# Substitutions in a minibinder against a DUF402 domain-containing protein

A glutamate projects from a largely nonpolar helix face on the DUF402 domain-containing protein of a Chloroflexota bacterium. The starting design, a 64-residue minibinder, laid its own helix across this face and paired its fourth strand with a neighboring target strand. Nothing was measured: all structures and effects on binding were predicted by a model.

Target sequence: MPSQTPVASWLAANLRPAQNVRVTRPATTRMKKTNAELIPLSRPHYRRQMIGDKARATITERKTRLDGSVVDYVCEPLVVEPGRRAVVRYVSERDRPIKGSDLVLRKGTVTIGHFWTDRPYSVYHWLEQGKTIALYINVATDTTIDAAAIAYRDLVVDVLIRPSGAIEILDEDELPPSIEPRYRLAIAKAIEACVTEGRRLYAEVERETLAVLRT

Starting binder sequence: MSSPNHGRALRFIMRILLRWARRKGLRARIEPDGFTIELDDGYDAVVRPADAAGRKVRIDLRPR

In silico complex, binder last:
């Protein structure tokens, strides 16, 4: 790593990038199947939340890749604290094998996405019938959160943490050789955090997911 | 089809984690197929390649 006054909340763990799973995020698409997003409104003062029985609120997850391309996913917001954090939900509409892994996200798998503006990552918590399948950590920077959108820059590296504690770090989409130093630093910080705080992060995410889903 | 690019993930992770371990005063062991860092909390971080293409790294946290 070039310049690194980085701290340390790296430590440790690891750190297993192995199988990256990119596919699961398509499920993050607006598979909310609930009404809502397709409703054409002919009346100008109608808000989405007031149509039908009870239109579900939505928030956009906006991923900007290193090449500048943008992908949007429509999600159900569970918690939105502008400028600070968000928690969103999606449900898989079909079976999805996780690339490079023996994991298969089956139809009906719930993804609870956890986002923070002050961490170099986000976490997808995958649950099947209430049980944690894995945490999928997406290394990211420049995360912003407001009522309409969660936006961030995807830094390619993903980390999978299994309930066993095994950590896999995956570099399937090989980093560009001349990545900006600040992005390289953010990646290093995220990997260090997974090693150092990965067990605490796992417990934190399980607790917070449970708390959010209890209601 | 192995290539130098496919060993890149382990070298990338090694640079990050060994530099960090050195900064923290942690002991690290280089091994033929990877490396191990002795963490402060009673765990070892055992780092190995996770695929033949060299694009994945697995880290096992093992209690000492």
């Amino acid at each position: 790593m070039p310049s690194q006054t980085p701290v340390a909340s790296w430590l440790a763990a690891n750190l297993r990038p192995a199988q990256n799973v990119r596919v699961t995020r398509p499920a993050t698409t607006r598979m909310k199947k609930t009404n809502a997003e397709l409703i054409p409104l002919s009346r100008p003062h109608y808000r989405r939340q007031m149509i039908g029985d009870k239109a579900r609120a939505t928030i956009t997850e906006r991923k900007t890749r290193l090449d500048g391309s943008v992908v949007d996913y429509v999600c159900e917001p569970l918690v939105v604290e502008p400028g600070r954090r968000a928690v969103v939900r999606y449900v898989s509409e079909r079976d999805r094998p996780i690339k490079g892994s023996d994991l298969v996200l089956r139809k009906g798998t719930v993804t609870i996405g956890h986002f923070w503006t002050d961490r170099p990552y986000s976490v997808y918590h995958w649950l099947e019938q209430g049980k944690t399948i894995a945490l999928y950590i997406n290394v990211a920077t420049d995360t912003t959160i407001d009522a309409a959108a969660i936006a961030y820059r995807d830094l390619v590296v993903d980390v999978l943490i299994r309930p066993s504690g095994a950590i896999e770090i995956l570099d399937e989409d090989e980093l560009p050789p001349s990545i900006e130093p600040r992005y390289r630093l953010a990646i290093a910080k995220a990997i260090e955090a997974c090693v150092t705080e990965g067990r605490r992060l796992y417990a934190e995410v399980e607790r917070e997911t449970l708390a959010v889903l209890r209601t | 089809m192995s290539s130098p690019n496919h060993g890149r993930a382990l070298r990338f992770i090694m640079r990050i984690l060994l530099r960090w371990a050195r900064r923290k005063g942690l002991r690290a062991r280089i091994e033929p197929d990877g490396f191990t860092i002795e963490l402060d909390d009673g765990y070892d971080a055992v780092v190995r390649p996770a695929d033949a293409a060299g694009r994945k790294v697995r880290i096992d946290l093992r209690p000492r």

Each mutant was made from, and compared with, the best design so far, called the incumbent.

## 1. W20F

Per the model, W20F probably raised affinity for the target. Trp20, in the binder's helix, had packed against target Glu192. Phe20 kept that contact and also reached Thr196, while the binder shifted and its Arg11 met target Trp10. The smaller ring may have settled more easily against the target helix. This mutant became the incumbent.

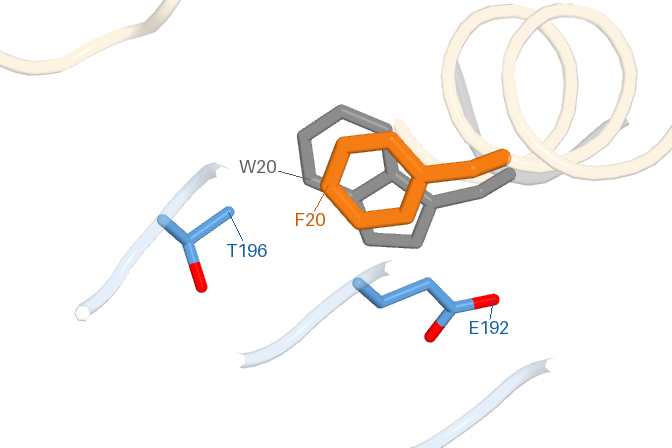
W20F beside target Glu192 and Thr196, with the old binder laid onto the new pose, the old side chain in gray, the new in orange and target residues in blue. Only one of the repeated predictions is pictured each time, with dashes for its possible hydrogen bonds; the text goes by what most predictions agree on, which may be fewer bonds.

## 2. A45R + V57Y

The A45R + V57Y mutant looked like a step backward in predicted binding. In the binder's third strand, Ala45 had only grazed target Val195, whereas Arg45 packed on it and hydrogen-bonded to the backbone of Val195 and Thr196. Tyr57, in the fourth strand, retained valine's backbone hydrogen bond to target Ile169.

However, the binder moved: its Leu39 slid from target Val195 to Thr196, its Asp41 lost a salt bridge to Arg199, and its Leu61 left Ile167. The added bulk may have cost more than it supplied. Neither substitution was kept.

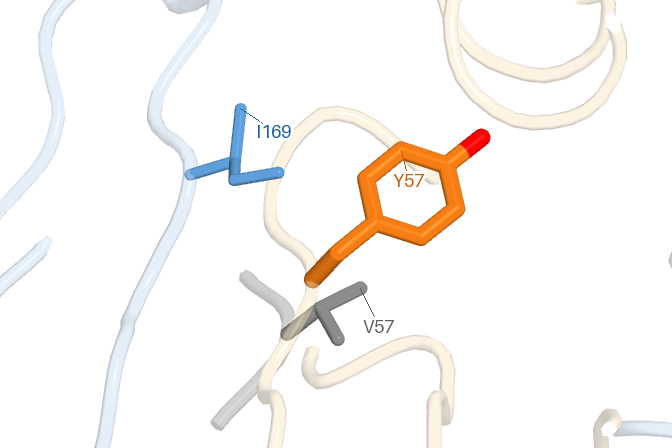
V57Y beside target Ile169.

## 3. E31F + R55K

With E31F + R55K, the complex was predicted to form more readily. Position 31, in the binder's first strand, made no steady target contact as either residue. In the loop before the fourth strand, Lys55 preserved arginine's backbone hydrogen bond to target Asp171 and added packing on Asp173. Binder Leu17 gained target Glu192, while binder Arg11 left Trp10. These small exchanges did not reveal which substitution mattered, and both were carried forward.

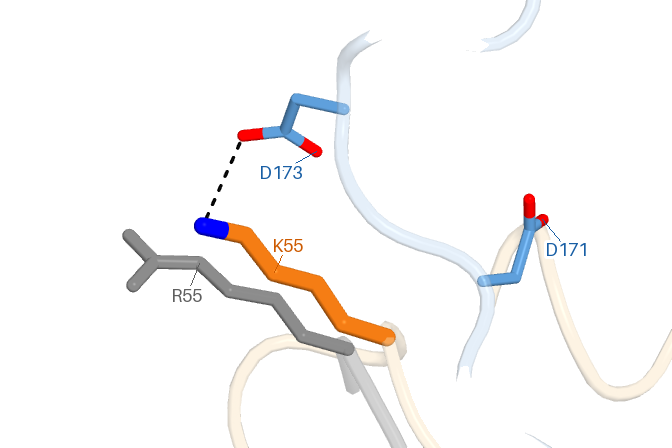
R55K beside target Asp171 and Asp173.

## 4. F12W + K55R

According to the model, F12W + K55R probably lowered affinity. Phe12, in the binder's helix, had packed on target Leu175 and Ile187, and the larger Trp12 also reached Val157 and Ile191. Yet in the shifted pose, Arg55 lacked lysine's backbone bond to target Asp171 and its packing on Asp173. The indole may have displaced the binder enough to loosen this loop, although its effect was not isolated. The incumbent stood.

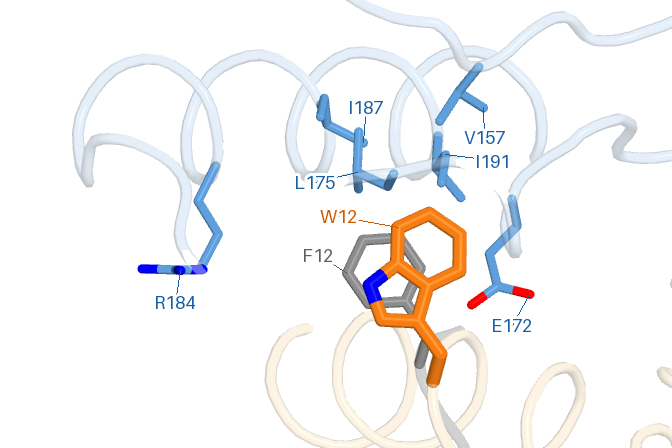
F12W among target Val157, Glu172, Leu175, Arg184, Ile187 and Ile191.

## 5. F12Y + R58I

In the predictions, F12Y + R58I looked like a large step backward. Binder Tyr12 packed on target Leu175 and Ile187, just as phenylalanine had. In the fourth strand, Arg58 had brushed target Ala166, Ile167 and Glu168, and Ile58 packed on Glu168.

The contacts did not explain so large a loss. Placing a hydroxyl in a nonpolar patch could have been costly, as could removing a positive charge beside a glutamate. Both substitutions were discarded.

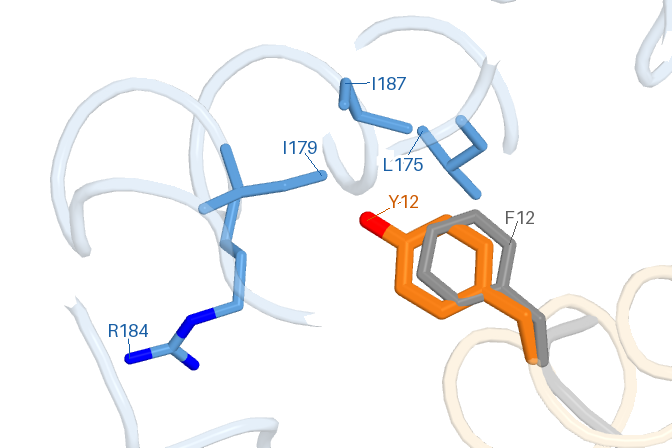
F12Y near target Leu175, Ile179, Arg184 and Ile187, with the old binder laid onto the new pose.

## 6. R23Q

After R23Q, the complex was expected to form less readily. Arg23, in the binder's helix, had made a salt bridge with target Glu192, but the shorter, neutral glutamine found no steady partner. As the pose changed, binder Val57 gained packing on target Ile169 and binder Lys56 lost it on Leu170. Because this substitution came alone, it gave good grounds for inferring that the salt bridge mattered. Arg23 was retained.

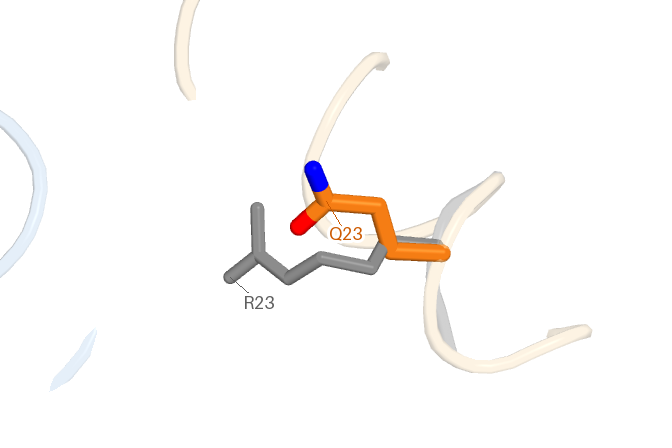
R23Q, with the old binder laid onto the new pose and no target residue close enough to draw.

## 7. I16L + K55R + P63R

The model indicated that I16L + K55R + P63R probably lowered affinity sharply. In the binder's helix, Leu16 kept isoleucine's contacts with target Ala188 and Ile191 and added Ile187. Arg55 again lacked the backbone bond to target Asp171, and position 63, ending the fourth strand, had no steady contact before or after.

Binder Asn5, Ala9 and Arg11 picked up contacts, but binder Leu17 came away from target Glu192 and Val195. Leucine's different branching at position 16 may have reseated the helix unfavorably. The incumbent was unchanged.

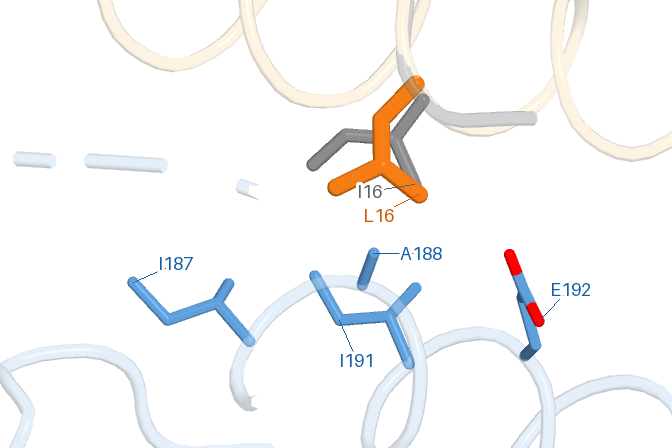
I16L among target Ile187, Ala188, Ile191 and Glu192, with the old binder laid onto the new pose.

## 8. I16L + F20L + K55Q

The I16L + F20L + K55Q mutant looked like a major setback for modelled binding. Binder Leu16 matched isoleucine's contacts, but Leu20 held only target Glu192, giving up Thr196. Gln55 lost the backbone bond to target Asp171 and merely skimmed Glu172 and Asp173.

Although binder Ala9 gained target Glu172, binder Phe12 left Leu175 and binder Leu17 left Ile191 and Glu192. Packing had thinned along the helix, a plausible cause that could not be assigned to any one substitution. None was kept.

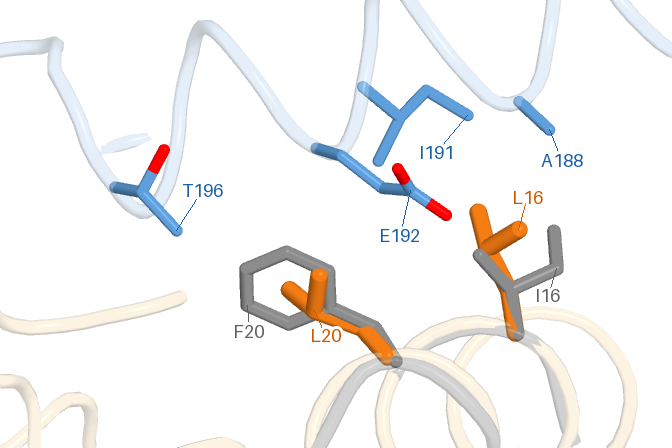
I16L and F20L near target Ala188, Ile191, Glu192 and Thr196, with the old binder laid onto the new pose.

## 9. I13V + I37V + R62V

Given I13V + I37V + R62V, the binder was predicted to form its complex more readily. In its helix, Val13 kept isoleucine's contact with target Ile169 but no longer reached Ile191. Position 37, in the second strand, remained without a steady contact. Val62, in the fourth, lightly touched target Val7, where arginine had had no steady partner.

In the adjusted pose, binder Phe12 took up packing on target Ile191 and binder Lys56 formed a salt bridge with Glu168. Smaller side chains may have allowed a better overall fit. The three substitutions passed together into the new incumbent.

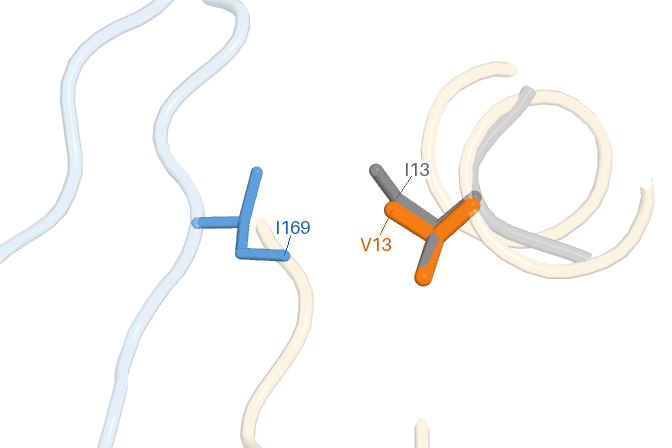
I13V beside target Ile169, with the old binder laid onto the new pose.

## 10. K24E

Per the model, K24E probably left affinity about the same. Neither lysine nor glutamate at this position, the end of the binder's helix, made a steady target contact. That likely explained why a charge reversal was tolerated immediately beside binder Arg23, even though the pose shifted. The incumbent kept Lys24.

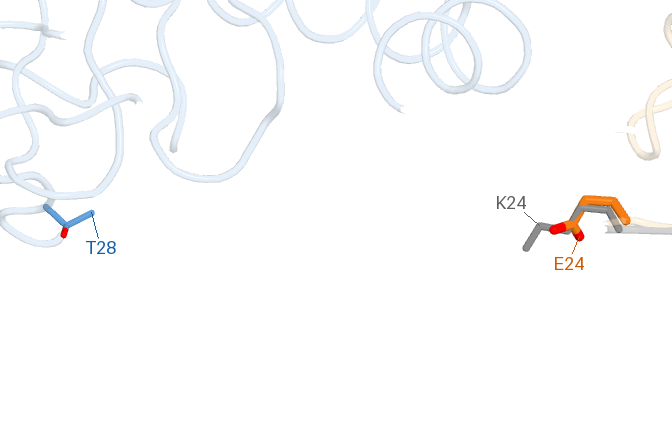
K24E near target Thr28.

## 11. L17V + R23K + Y43E

By prediction, the L17V + R23K + Y43E mutant looked far worse than the incumbent. Binder Leu17 had packed on target Ile191, Glu192 and Val195, whereas the shorter valine only grazed Ile191 and Val195. Lys23, though still positive, failed to keep the salt bridge to target Glu192, suggesting that arginine's reach or geometry mattered as well as its charge.

In the third strand, Glu43 kept tyrosine's packing on target Arg199 and added a salt bridge. However, binder Asp41 lost its own bridge to that arginine, so one ion pair simply replaced another. Binder Leu39 also left target Val195. The mutant was set aside.

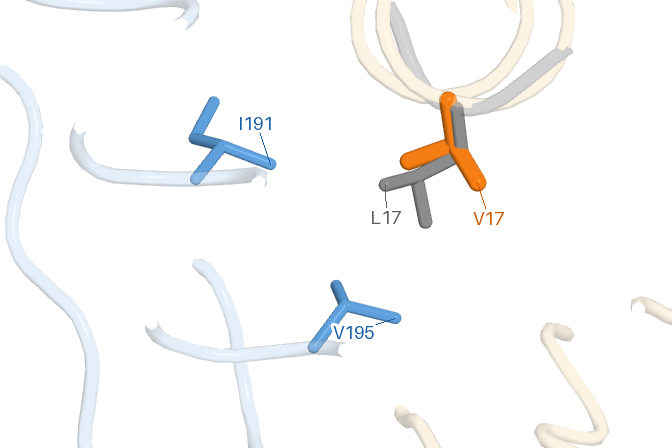
L17V beside target Ile191 and Val195, with the old binder laid onto the new pose.

## 12. H6Y + G7P

With H6Y + G7P, the complex was expected to form more readily. Both positions lay in the loop preceding the binder's helix, and neither had a steady target contact before or after. Binder Val57 gained packing on target Ile169, while binder Phe12 and Leu17 both lost Ile191, and Leu17 also lost Glu192.

These contacts did not account for the gain. Proline, being much less flexible than glycine, may have steadied the start of the helix, but it was not tested alone. Both substitutions joined the incumbent.

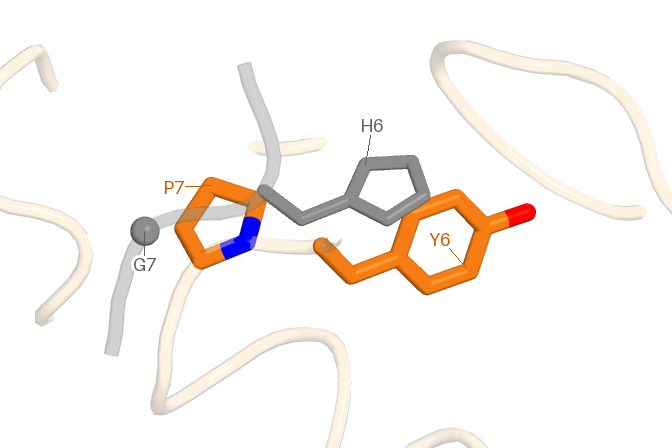
H6Y and G7P, with no target residue close enough to draw.

## 13. G25V + D60R

The model suggested that G25V + D60R probably weakened binding greatly. Gly25, in the loop after the binder's helix, had lain lightly against target Ala27 and Thr28, and Asp60, in the fourth strand, had packed on target Val7. The mutant could not be placed on the target with confidence, so its contacts were unknown. Valine may have strained a turn suited to glycine, or arginine may have crowded the paired strands. Neither was adopted.

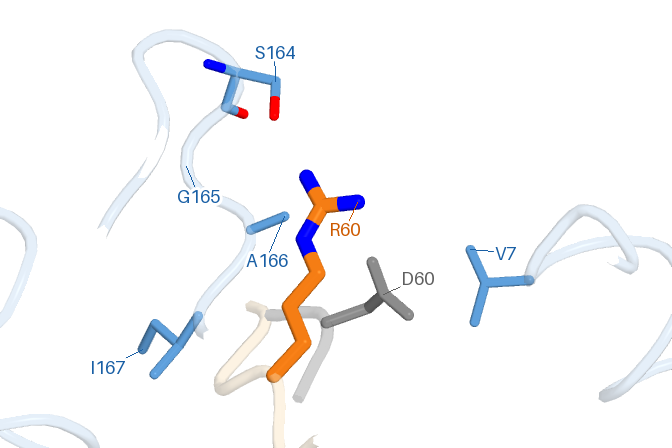
D60R near target Val7, Ser164, Gly165, Ala166 and Ile167, with the mutant laid onto the earlier design's pose.

## 14. L26N

The L26N mutant looked like a wash in predicted binding. In the same binder loop, leucine had brushed target Pro26, and asparagine brushed target Val23 instead. The pose shifted, and contacts were traded: binder Phe12 moved from target Val157 to Ile191, and binder Leu39 from Val195 to Thr196. Binder Ile16 gained Glu192, while binder Arg8 lost a hydrogen bond to the backbone of Asp171. Position 26 appeared too peripheral to require a nonpolar side chain, and the incumbent stayed.

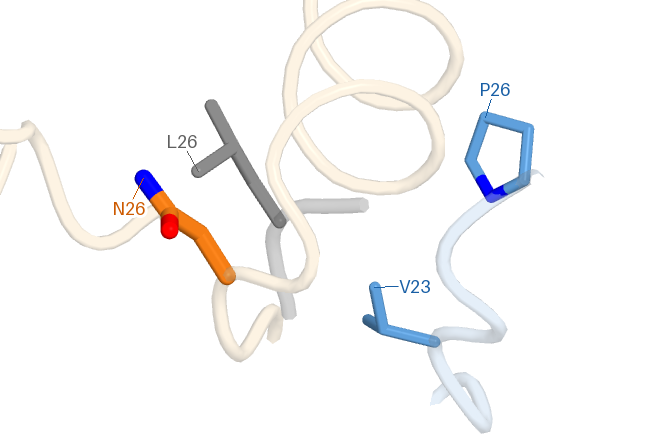
L26N near target Val23 and Pro26.

## 15. D33A + V57I

After D33A + V57I, the complex was predicted to form about as readily as before. Binder Asp33, in a loop, had packed on and hydrogen-bonded to target Trp10, and alanine kept only the packing. Ile57, β-branched like valine, preserved both the backbone bond and the packing with target Ile169.

Binder Arg8 moved from target Asp171 to Pro176, binder Ala9 gained Leu175, and binder Phe12 lost Val157. The changes apparently balanced, and neither substitution was carried forward.

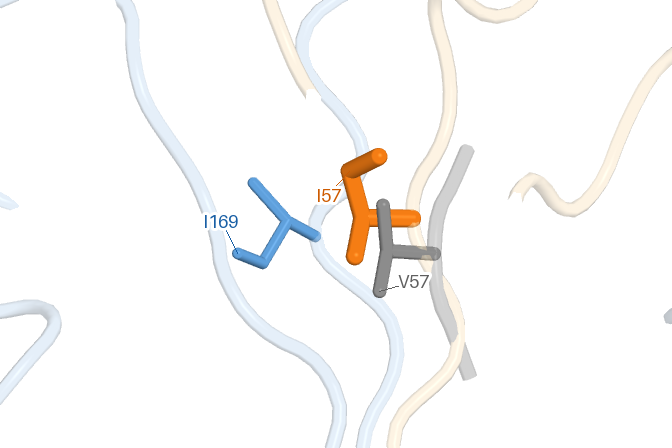
V57I beside target Ile169.

## 16. K55R

Per the model, K55R probably did not alter affinity. Binder Lys55 had made a backbone hydrogen bond to target Asp171 and packed on Glu172. Arginine kept both interactions, adding packing on Asp171 and a salt bridge to Glu172, while binder Phe12 regained target Ile191.

An exposed ion pair often gains little over hydration, which might explain the tie. The result also hinted that the earlier K55R mutants had suffered from their accompanying substitutions, although the background had since changed. Lys55 remained.

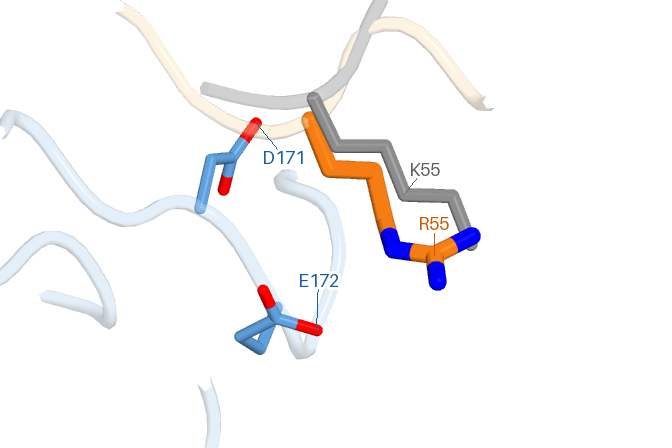
K55R beside target Asp171 and Glu172.

## The resulting design

The best design was mutant 12, which carried H6Y + G7P + I13V + W20F + E31F + I37V + R55K + R62V. Its interface was modelled with confidence, and it was predicted to bind far better than the starting design.

Final binder sequence: MSSPNYPRALRFVMRILLRFARRKGLRARIFPDGFTVELDDGYDAVVRPADAAGKKVRIDLVPR

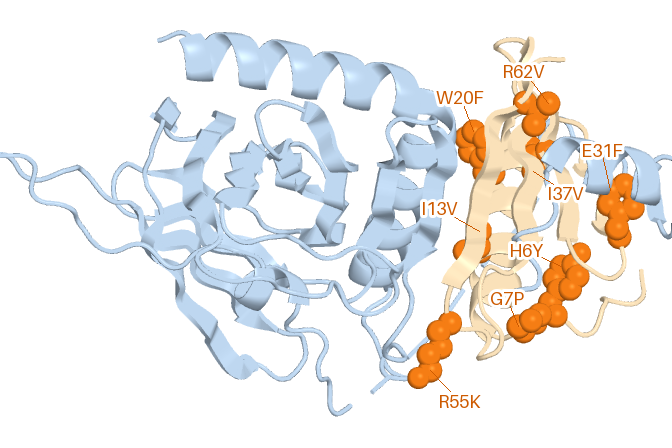
The whole final complex, with the target in pale blue, the binder in pale orange and side chains that differ from the start as orange spheres.

## What the predictions favored

On the binder's helix, the predictions favored nonpolar side chains of fitting size: Phe12 against target Val157, Leu175 and Ile187, Val13 against Ile169, Ile16 against Ala188 and Ile191, and Leu17 against Val195. The clearest preferences, each tested alone, concerned target Glu192: phenylalanine over tryptophan at binder position 20, and arginine over glutamine at 23.

Along the paired strands, the favored design held backbone hydrogen bonds from binder positions 55, 57 and 59 to target Asp171, Ile169 and Ile167. Lysine or arginine served at 55, and valine or isoleucine at 57. Binder Lys56 and Asp41 complemented the charges of target Glu168 and Arg199. Binder Phe31, Val46 and Val62 ultimately covered the target's nonpolar Val7, Trp10, Leu11 and Leu15, although their individual contributions were never isolated.

The predictions argued against replacing binder Arg23. Less certainly, because these substitutions came in groups, they disfavored larger rings at 12, leucine at 16 or 20, valine at 17, added bulk at 45 and 57 together, and G25V + D60R. Extra local contacts were no reliable gain when the helix packing or strand pairing loosened elsewhere.